An antibody against this site on the putative Se/S carrier protein-like domain-containing protein from Oscillospiraceae faced a mixed chemical problem. The site's helices displayed nonpolar side chains among acidic and basic ones, so a binder had to cover greasy surface without stranding charges away from water.

Target sequence: MERPMILVSSITYALKGRDLLLSYRISSFVERIPHLSKQTGCGYALYVPKKTDEAETILKEAGIRVLGREKRASTI

Starting antibody Fv: VH: QVQLEQSGAEVKKPGSSVKVSCKASGPNFSRSFISWVRQAPGQGLEWMGRIIPVLDMANYAQKFQGRVTFTADKSTATSYMELRSLKSEDTAVYYCARRDPPKGSFGMDVWGLGTTVTVSS VL: DIVMTQSPLSLPVIPGEPASISCRSSQSLLDSKGNNLLDWYLQKPGQSPQLLIYLASNRASGVPDRFSGSGSGTDFTLTISRVEAEDVGVYYCLQATYTPPYTFGGGTKLEIK

Computed backbone of the complex, before any changes:
Amino acid sequence: MERPMILVSSITYALKGRDLLLSYRISSFVERIPHLSKQTGCGYALYVPKKTDEAETILKEAGIRVLGREKRASTI
Amino acid sequence: QVQLEQSGAEVKKPGSSVKVSCKASGPNFSRSFISWVRQAPGQGLEWMGRIIPVLDMANYAQKFQGRVTFTADKSTATSYMELRSLKSEDTAVYYCARRDPPKGSFGMDVWGLGTTVTVSS
Amino acid sequence: DIVMTQSPLSLPVIPGEPASISCRSSQSLLDSKGNNLLDWYLQKPGQSPQLLIYLASNRASGVPDRFSGSGSGTDFTLTISRVEAEDVGVYYCLQATYTPPYTFGGGTKLEIK
Repeated sequence: MERPMILVSSITYALKGRDLLLSYRISSFVERIPHLSKQTGCGYALYVPKKTDEAETILKEAGIRVLGREKRASTI
Repeated sequence: QVQLEQSGAEVKKPGSSVKVSCKASGPNFSRSFISWVRQAPGQGLEWMGRIIPVLDMANYAQKFQGRVTFTADKSTATSYMELRSLKSEDTAVYYCARRDPPKGSFGMDVWGLGTTVTVSS
Repeated sequence: DIVMTQSPLSLPVIPGEPASISCRSSQSLLDSKGNNLLDWYLQKPGQSPQLLIYLASNRASGVPDRFSGSGSGTDFTLTISRVEAEDVGVYYCLQATYTPPYTFGGGTKLEIK
């Protein structure tokens, strides 16, 4: 099963994005994405299991830079 | 029911600073988009920028970049606009306005009554 | 910055007659979901601005149905089907795309003949 991920530009914006989405009662989880950046080999995303499209809109409206979407296989 | 209460009128000299407050009553201050809009005498509305308190993030119109600072205090539900290096052209009424995106309203649906700032030499 | 151009600058009307105000943007205001990110505001004499229309065509709560918004992309119109004396004031459009700054139009003063 694939997990909808919203890619963001930094850990700071991932944490802020999670807090913002929670204020809208949308659950999300910060995840590190391996091999996304040449500098560190990783990036950051919000796993948003429900209302993913709504969440992306909320993040964009707030000025949190969304780098794109990705689906990842379940780890459990 | 949300209301925005602004601080009182101010008279300032050129070169000084002003700090205007905007206190929200009612829910959802922290997730709201708080904009600051000014209106010079006989002129139209000018958007200065906005702050989102939960993110502690502000965006400023280019004209004000470097001269204005927005802050927010979530514990008192109050936003502040500080404008520095005042000039006579900064004489205006300064409004705060709120937008709460998840309600299906994307506009600034609540406005303060405005704060008159007069800059005179 | 996106430039917003309103016309006319002044609009004298007779109560009971229709009025129409134009707003044009220098760039498309459509988002990727097909929404037009354009608001209309009224500032009555001596008052703060009030929201009339959001997303180009949606009336804000409590706004009479004689107010309607239309248009898409770069050209937008606010229509008042029958002007009442209480409608006097200055009307502003605002673009509020996701990338600040937001920008107001120059305003249209509606007044009774």

Residues were numbered sequentially along each chain, not by an antibody convention. All structures and binding outcomes described here were computed, and none was measured.

The starting Fv served as the first working design. Its heavy-chain Arg31 lay against target Ser23 and Tyr24, while heavy-chain Val54 and Leu55 covered target Leu20. Heavy-chain Phe33, Arg50, Arg99 and Phe106 joined light-chain Tyr98 around target Glu61.

## Mutant 1

With heavy-chain Arg31 to Lys and Phe33 to Gly, predicted binding was reduced. Arg31 had hydrogen-bonded to the backbone of target Ser23, and Phe33 had rested on target Glu61 and Ala62. The mutant could not be placed reliably. Lysine's shorter reach or the missing ring could have been responsible.

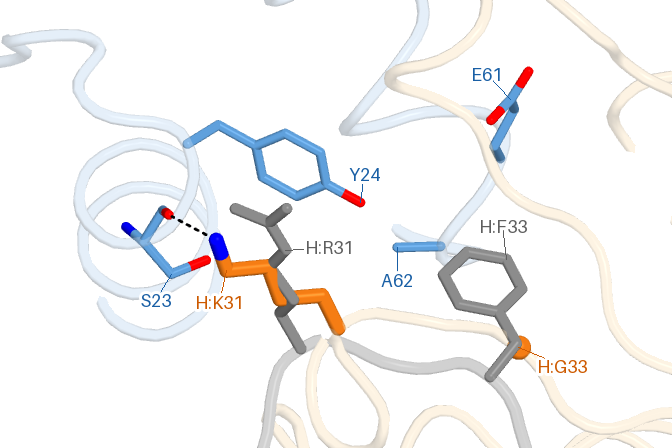
Heavy-chain Arg31 to Lys and Phe33 to Gly, old side chains gray and new orange, with target Ser23, Tyr24, Glu61 and Ala62 in blue. Dashes in these pictures mark polar contacts in a single prediction; the text follows the consensus of the predictions, so the two can differ.

## Mutant 2

With heavy-chain Arg31 to Leu and light-chain Tyr98 to His, the binder was predicted to rank below the working design. No dependable complex emerged. Leucine could not supply arginine's hydrogen bond to target Ser23, and histidine offered target Glu61 a smaller ring, so either change may have hurt.

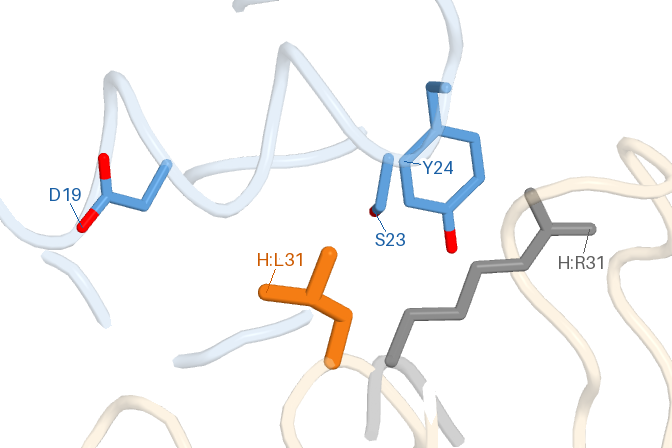
Heavy-chain Arg31 to Leu beside target Asp19, Ser23 and Tyr24.

## Mutant 3

The mutant carrying heavy-chain Arg50 to Ser and Pro102 to Phe underperformed the working design in modelled binding, and its placement was uncertain. Serine was probably too short to inherit arginine's hydrogen bond to the backbone of target Glu61. Replacing the proline, which had lain against target Tyr24, may also have loosened its loop.

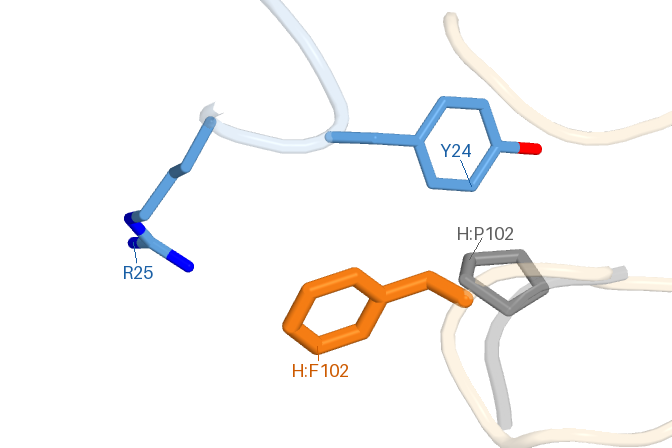
Heavy-chain Pro102 to Phe near target Tyr24 and Arg25.

## Mutant 4

Heavy-chain Pro101 to Asp with light-chain Tyr98 to Phe lowered predicted binding and left the binding geometry unresolved. Pro101 had grazed target Tyr24 and Glu61, so aspartate may have been repelled by the glutamate. Tyr98, also against Glu61, lost only its hydroxyl, at a cost that could not be separated.

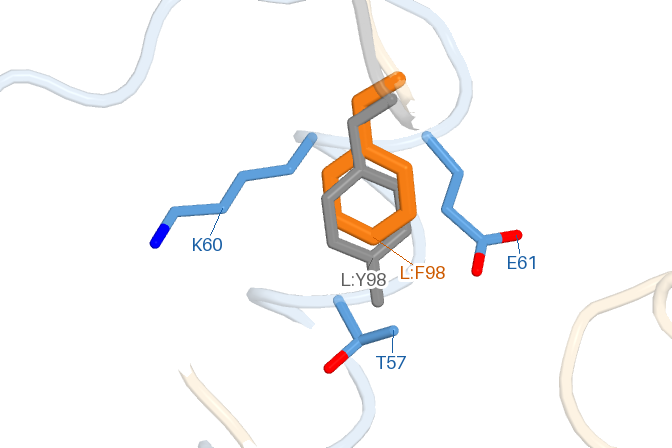
Light-chain Tyr98 to Phe beside target Thr57, Lys60 and Glu61.

## Mutant 5

With heavy-chain Arg31 to Phe and Leu55 to Thr, the binder fell below the working design in expected binding. No trustworthy arrangement was found. Phenylalanine had no side-chain donor for target Ser23, and threonine offered less nonpolar surface where leucine had covered target Lys16, Leu20 and Ile64.

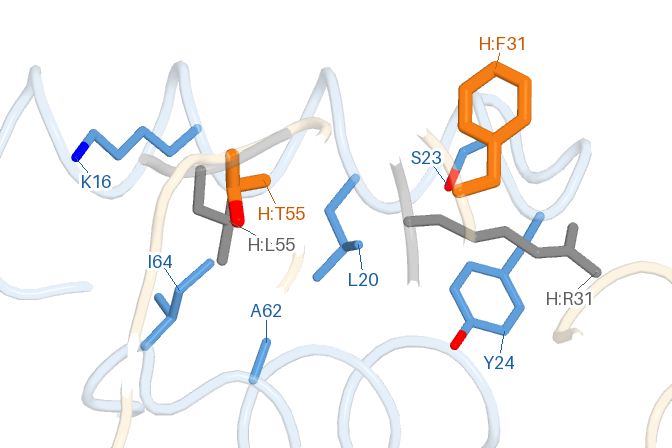
Heavy-chain Leu55 to Thr and Arg31 to Phe with target Lys16, Leu20, Ser23 and Tyr24.

## Mutant 6

Predicted binding of the heavy-chain Val54 to Gly and Leu55 to Phe mutant roughly paralleled that of the working design. Glycine gave up valine's contact with target Leu20, and position 55 lost its backbone hydrogen bond to target Lys16. However, the new ring lay across target Asp19, Leu20 and Ser23, and heavy-chain Met57 reached target Ile64. Gains and losses apparently balanced, and the changes were not kept.

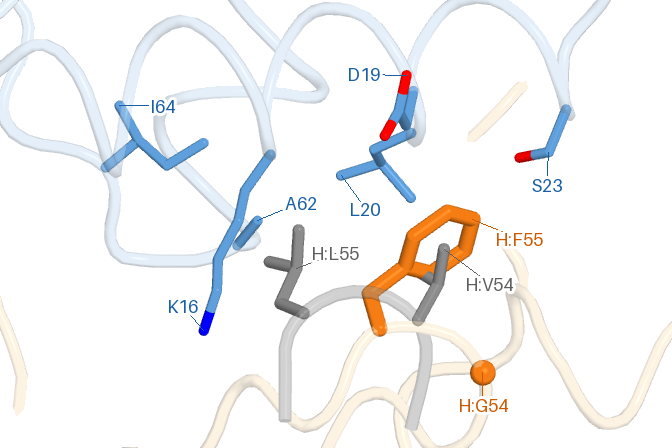
Heavy-chain Val54 to Gly and Leu55 to Phe with target Lys16, Asp19, Leu20 and Ser23.

## Mutant 7

With heavy-chain Leu55 to Glu and light-chain Tyr98 to Trp, computed binding weakened, and the antibody found no well-defined position. A carboxylate was plausibly a poor substitute for leucine against target Leu20 and Ile64, while the bulkier tryptophan may have crowded target Glu61.

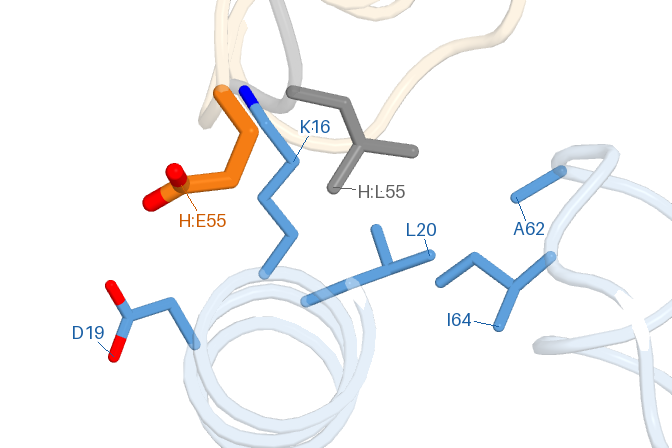
Heavy-chain Leu55 to Glu near target Lys16, Asp19, Leu20 and Ile64.

## Mutant 8

Heavy-chain Phe33 to Tyr and Arg50 to Gly put the binder below the working design in the predictions, with no reliable structure to inspect. Glycine removed the side chain that had bonded to the backbone of target Glu61. Tyrosine added a hydroxyl near target Glu61 and Ala62 that may have lacked room or a partner.

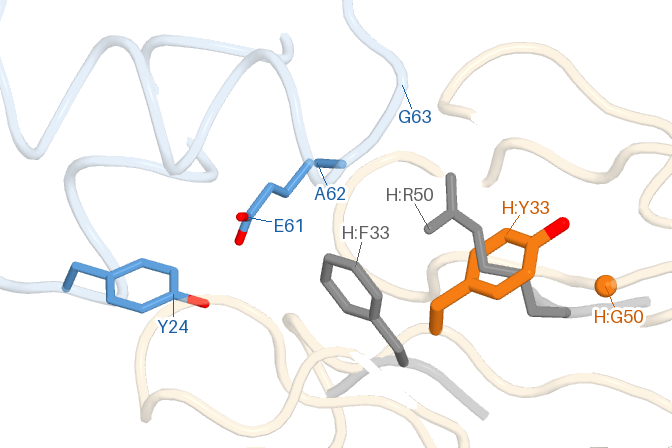
Heavy-chain Phe33 to Tyr and Arg50 to Gly with target Tyr24, Glu61, Ala62 and Gly63.

## Mutant 9

The heavy-chain Asp100 to Leu and Pro102 to Arg mutant outperformed the working design in predicted binding. Leu100, like the aspartate, only brushed target Tyr24. Arg102 exchanged proline's packing against Tyr24 for a glancing approach to target Glu54, and heavy-chain Pro101 settled onto target Glu61. These modest contacts explained little, although a more positive loop may have suited the acidic helix. Both changes were carried forward.

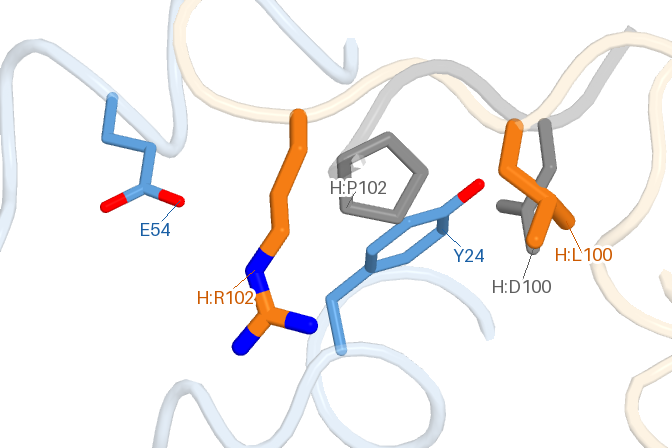
Heavy-chain Asp100 to Leu and Pro102 to Arg near target Tyr24 and Glu54.

## Mutant 10

With heavy-chain Leu100 to Ile and Pro101 to Asp, predicted binding dropped sharply, and no credible complex formed. Leu100 had been peripheral, but Pro101 in the working design lay against target Tyr24 and Glu61, its backbone hydrogen-bonded to Tyr24. Aspartate would have removed the ring's constraint and set one acid beside another.

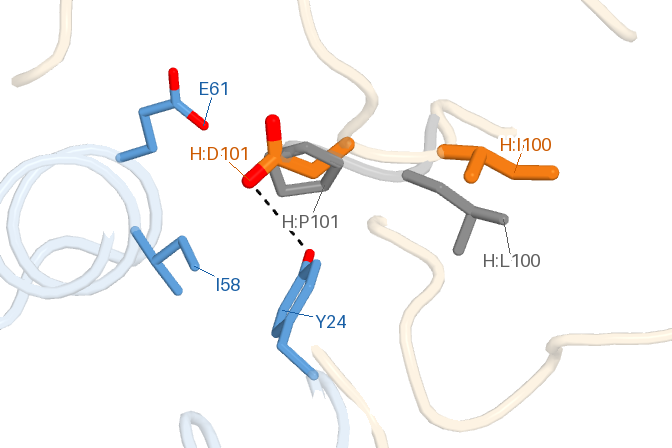
Heavy-chain Leu100 to Ile and Pro101 to Asp with target Tyr24, Ile58 and Glu61.

## Mutant 11

With heavy-chain Leu55 to Asp and Pro101 to Asp, the binder was expected to rank far below the working design. Its orientation was undetermined. Acids had replaced nonpolar contacts with target Lys16 and Leu20 in one loop, and Tyr24 and Glu61 in the other. Asp101 had now accompanied three losses, which cast suspicion on it without isolating it.

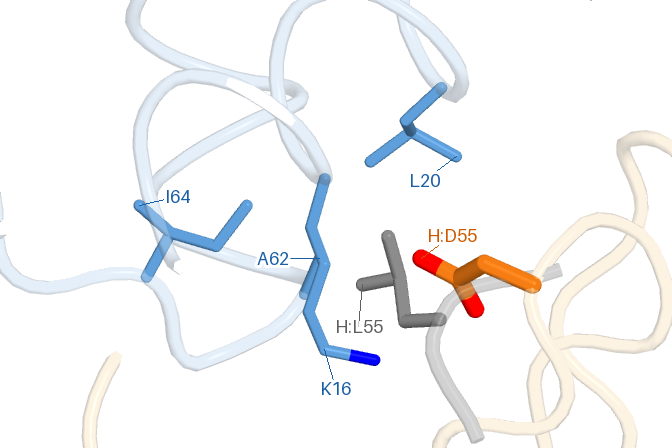
Heavy-chain Leu55 to Asp beside target Lys16, Leu20, Ala62 and Ile64.

## Mutant 12

The mutant combining heavy-chain Arg99 to Lys and Gly104 to Phe far outperformed the working design in modelled binding. Gly104 had scarcely reached target Glu61, whereas Phe104 packed against target Tyr24 and Glu54. Lys99 kept only a faint contact in place of arginine's salt bridge to Glu61. Heavy-chain Pro101 shifted from Glu61 to target Ile58, and the backbone of heavy-chain Arg102 hydrogen-bonded to Glu61.

New aromatic packing and a reseated loop plausibly outweighed the lost ion pair, though neither change was tested alone. Both entered the working design.

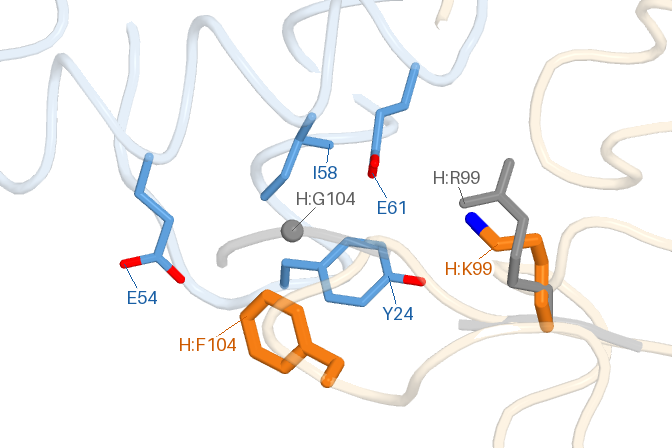
Heavy-chain Arg99 to Lys and Gly104 to Phe with target Tyr24, Glu54, Ile58 and Glu61, the old binder superimposed on the new pose.

## Mutant 13

Heavy-chain Arg50 to Pro and Asp56 to Gly greatly reduced predicted binding. Arg50 had donated hydrogen bonds to the backbone of target Glu61 and Ala62, while Asp56 had just reached target Lys16. Neither replacement held a contact. Carbonyls near a helix end often lack partners within the helix, which may explain arginine's value here. A new salt bridge from heavy-chain Lys99 to Glu61 did not compensate.

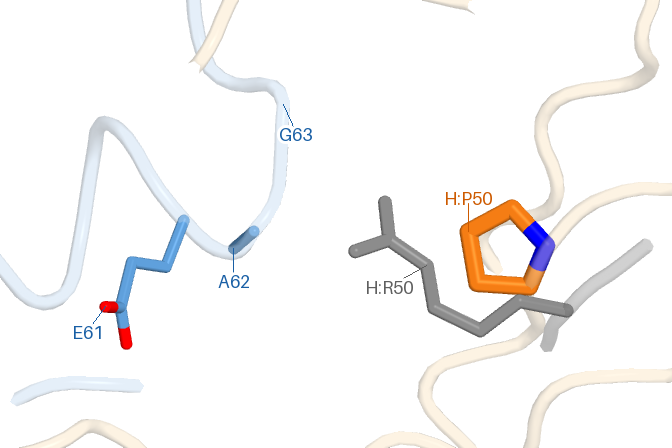
Heavy-chain Arg50 to Pro near target Glu61, Ala62 and Gly63.

## Mutant 14

With heavy-chain Arg31 to Leu and Arg50 to Asn, the binder ranked far below the working design in computed binding. Leu31 preserved the packing against target Ser23 and Tyr24 but lost the hydrogen bond to Ser23. Asn50 fell short of bonding to target Glu61 and Ala62. Heavy-chain Met57 and Asn59 picked up Ala62, and heavy-chain Lys99 paired with Glu61, but these contacts apparently could not replace those of the arginines.

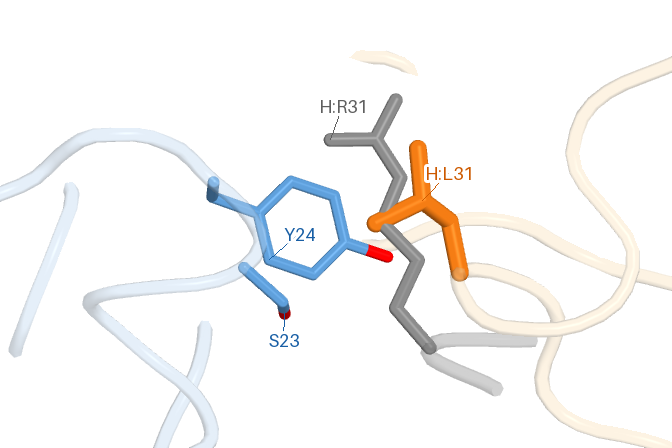
Heavy-chain Arg31 to Leu beside target Ser23 and Tyr24.

## Mutant 15

The heavy-chain Phe104 to Ile and light-chain Lys33 to His mutant trailed the working design in predicted binding. Isoleucine lost the ring's contacts with target Tyr24 and Glu54, suggesting that hydrophobicity without reach or flatness was insufficient. Lys33 had skimmed target Asp53 and Thr57, and histidine stayed near only Thr57. Heavy-chain Lys99 again gained its salt bridge without offsetting the loss.

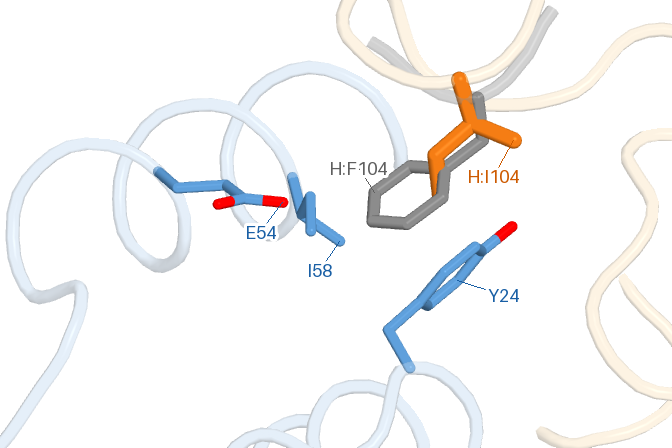
Heavy-chain Phe104 to Ile near target Tyr24, Glu54 and Ile58.

## Mutant 16

With heavy-chain Arg31 to Lys and Arg50 to Leu, expected binding was much weaker. Lys31 held target Tyr24 but released Ser23 despite conserving the charge, and Leu50 made no lasting contact. Heavy-chain Lys103 gained a salt bridge to target Glu54, yet the lost hydrogen bonds to the target backbone seemed to matter more.

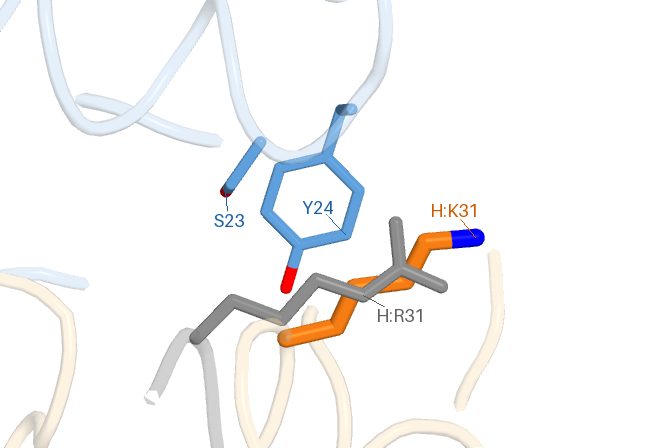
Heavy-chain Arg31 to Lys beside target Ser23 and Tyr24.

## Mutant 17

With heavy-chain Lys103 to Pro and light-chain Pro100 to Leu, the binder was predicted to rank above the working design. Pro103 lay against target Glu54 as lysine had, and light-chain position 100 had no steady contact before or after. The gains appeared elsewhere: heavy-chain Phe33 met target Leu20, heavy-chain Arg50 packed against target Ala62, and heavy-chain Lys99 formed a salt bridge with target Glu61. The benefit was therefore probably indirect, perhaps through loop shape. Both changes were kept.

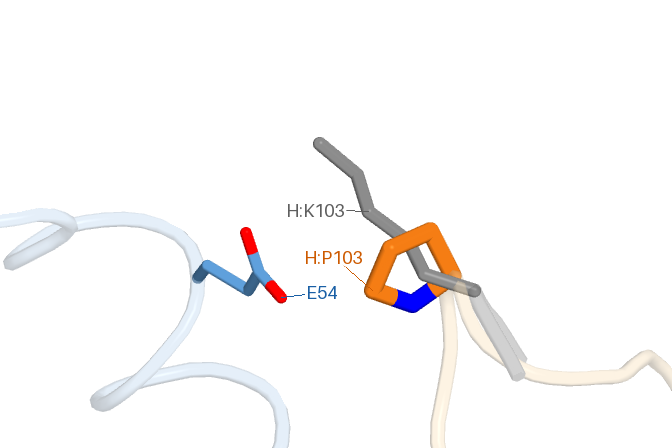
Heavy-chain Lys103 to Pro beside target Glu54.

## What the target asked of a binder

Mutant 17 was the best design overall, with a confidently modelled interface and predicted binding far above that of the start. It carried heavy-chain Arg99 to Lys, Asp100 to Leu, Pro102 to Arg, Lys103 to Pro and Gly104 to Phe, together with light-chain Pro100 to Leu.

Final sequence: VH: QVQLEQSGAEVKKPGSSVKVSCKASGPNFSRSFISWVRQAPGQGLEWMGRIIPVLDMANYAQKFQGRVTFTADKSTATSYMELRSLKSEDTAVYYCARKLPRPFSFGMDVWGLGTTVTVSS VL: DIVMTQSPLSLPVIPGEPASISCRSSQSLLDSKGNNLLDWYLQKPGQSPQLLIYLASNRASGVPDRFSGSGSGTDFTLTISRVEAEDVGVYYCLQATYTLPYTFGGGTKLEIK

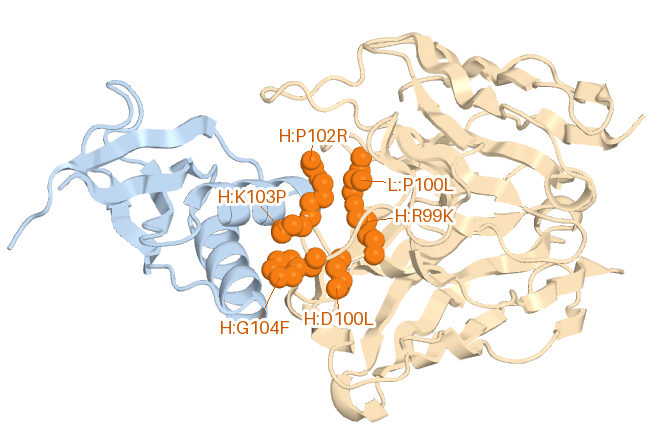
The final complex, target pale blue and binder pale orange, with side chains that differ from the start as orange spheres.

Because changes came in pairs, preferences at single positions remained inferences. The predictions favored arginines at heavy-chain positions 31 and 50, donating hydrogen bonds to the target backbone at Ser23 and at Glu61 and Ala62, respectively. They also favored nonpolar cover for target Leu20, supplied by heavy-chain Phe33 and Leu55, and keeping light-chain Tyr98 against target Lys60 and Glu61.

In the third heavy-chain binding loop, the preferred arrangement had prolines at 101 and 103, basic side chains at 99 and 102 paired with target Glu61, and an aromatic ring at 104 against target Tyr24 and Glu54. The predictions argued against acids at heavy-chain positions 55 and 101, against exchanging that ring for isoleucine, and against giving up the arginines' hydrogen bonds, even when a salt bridge formed elsewhere.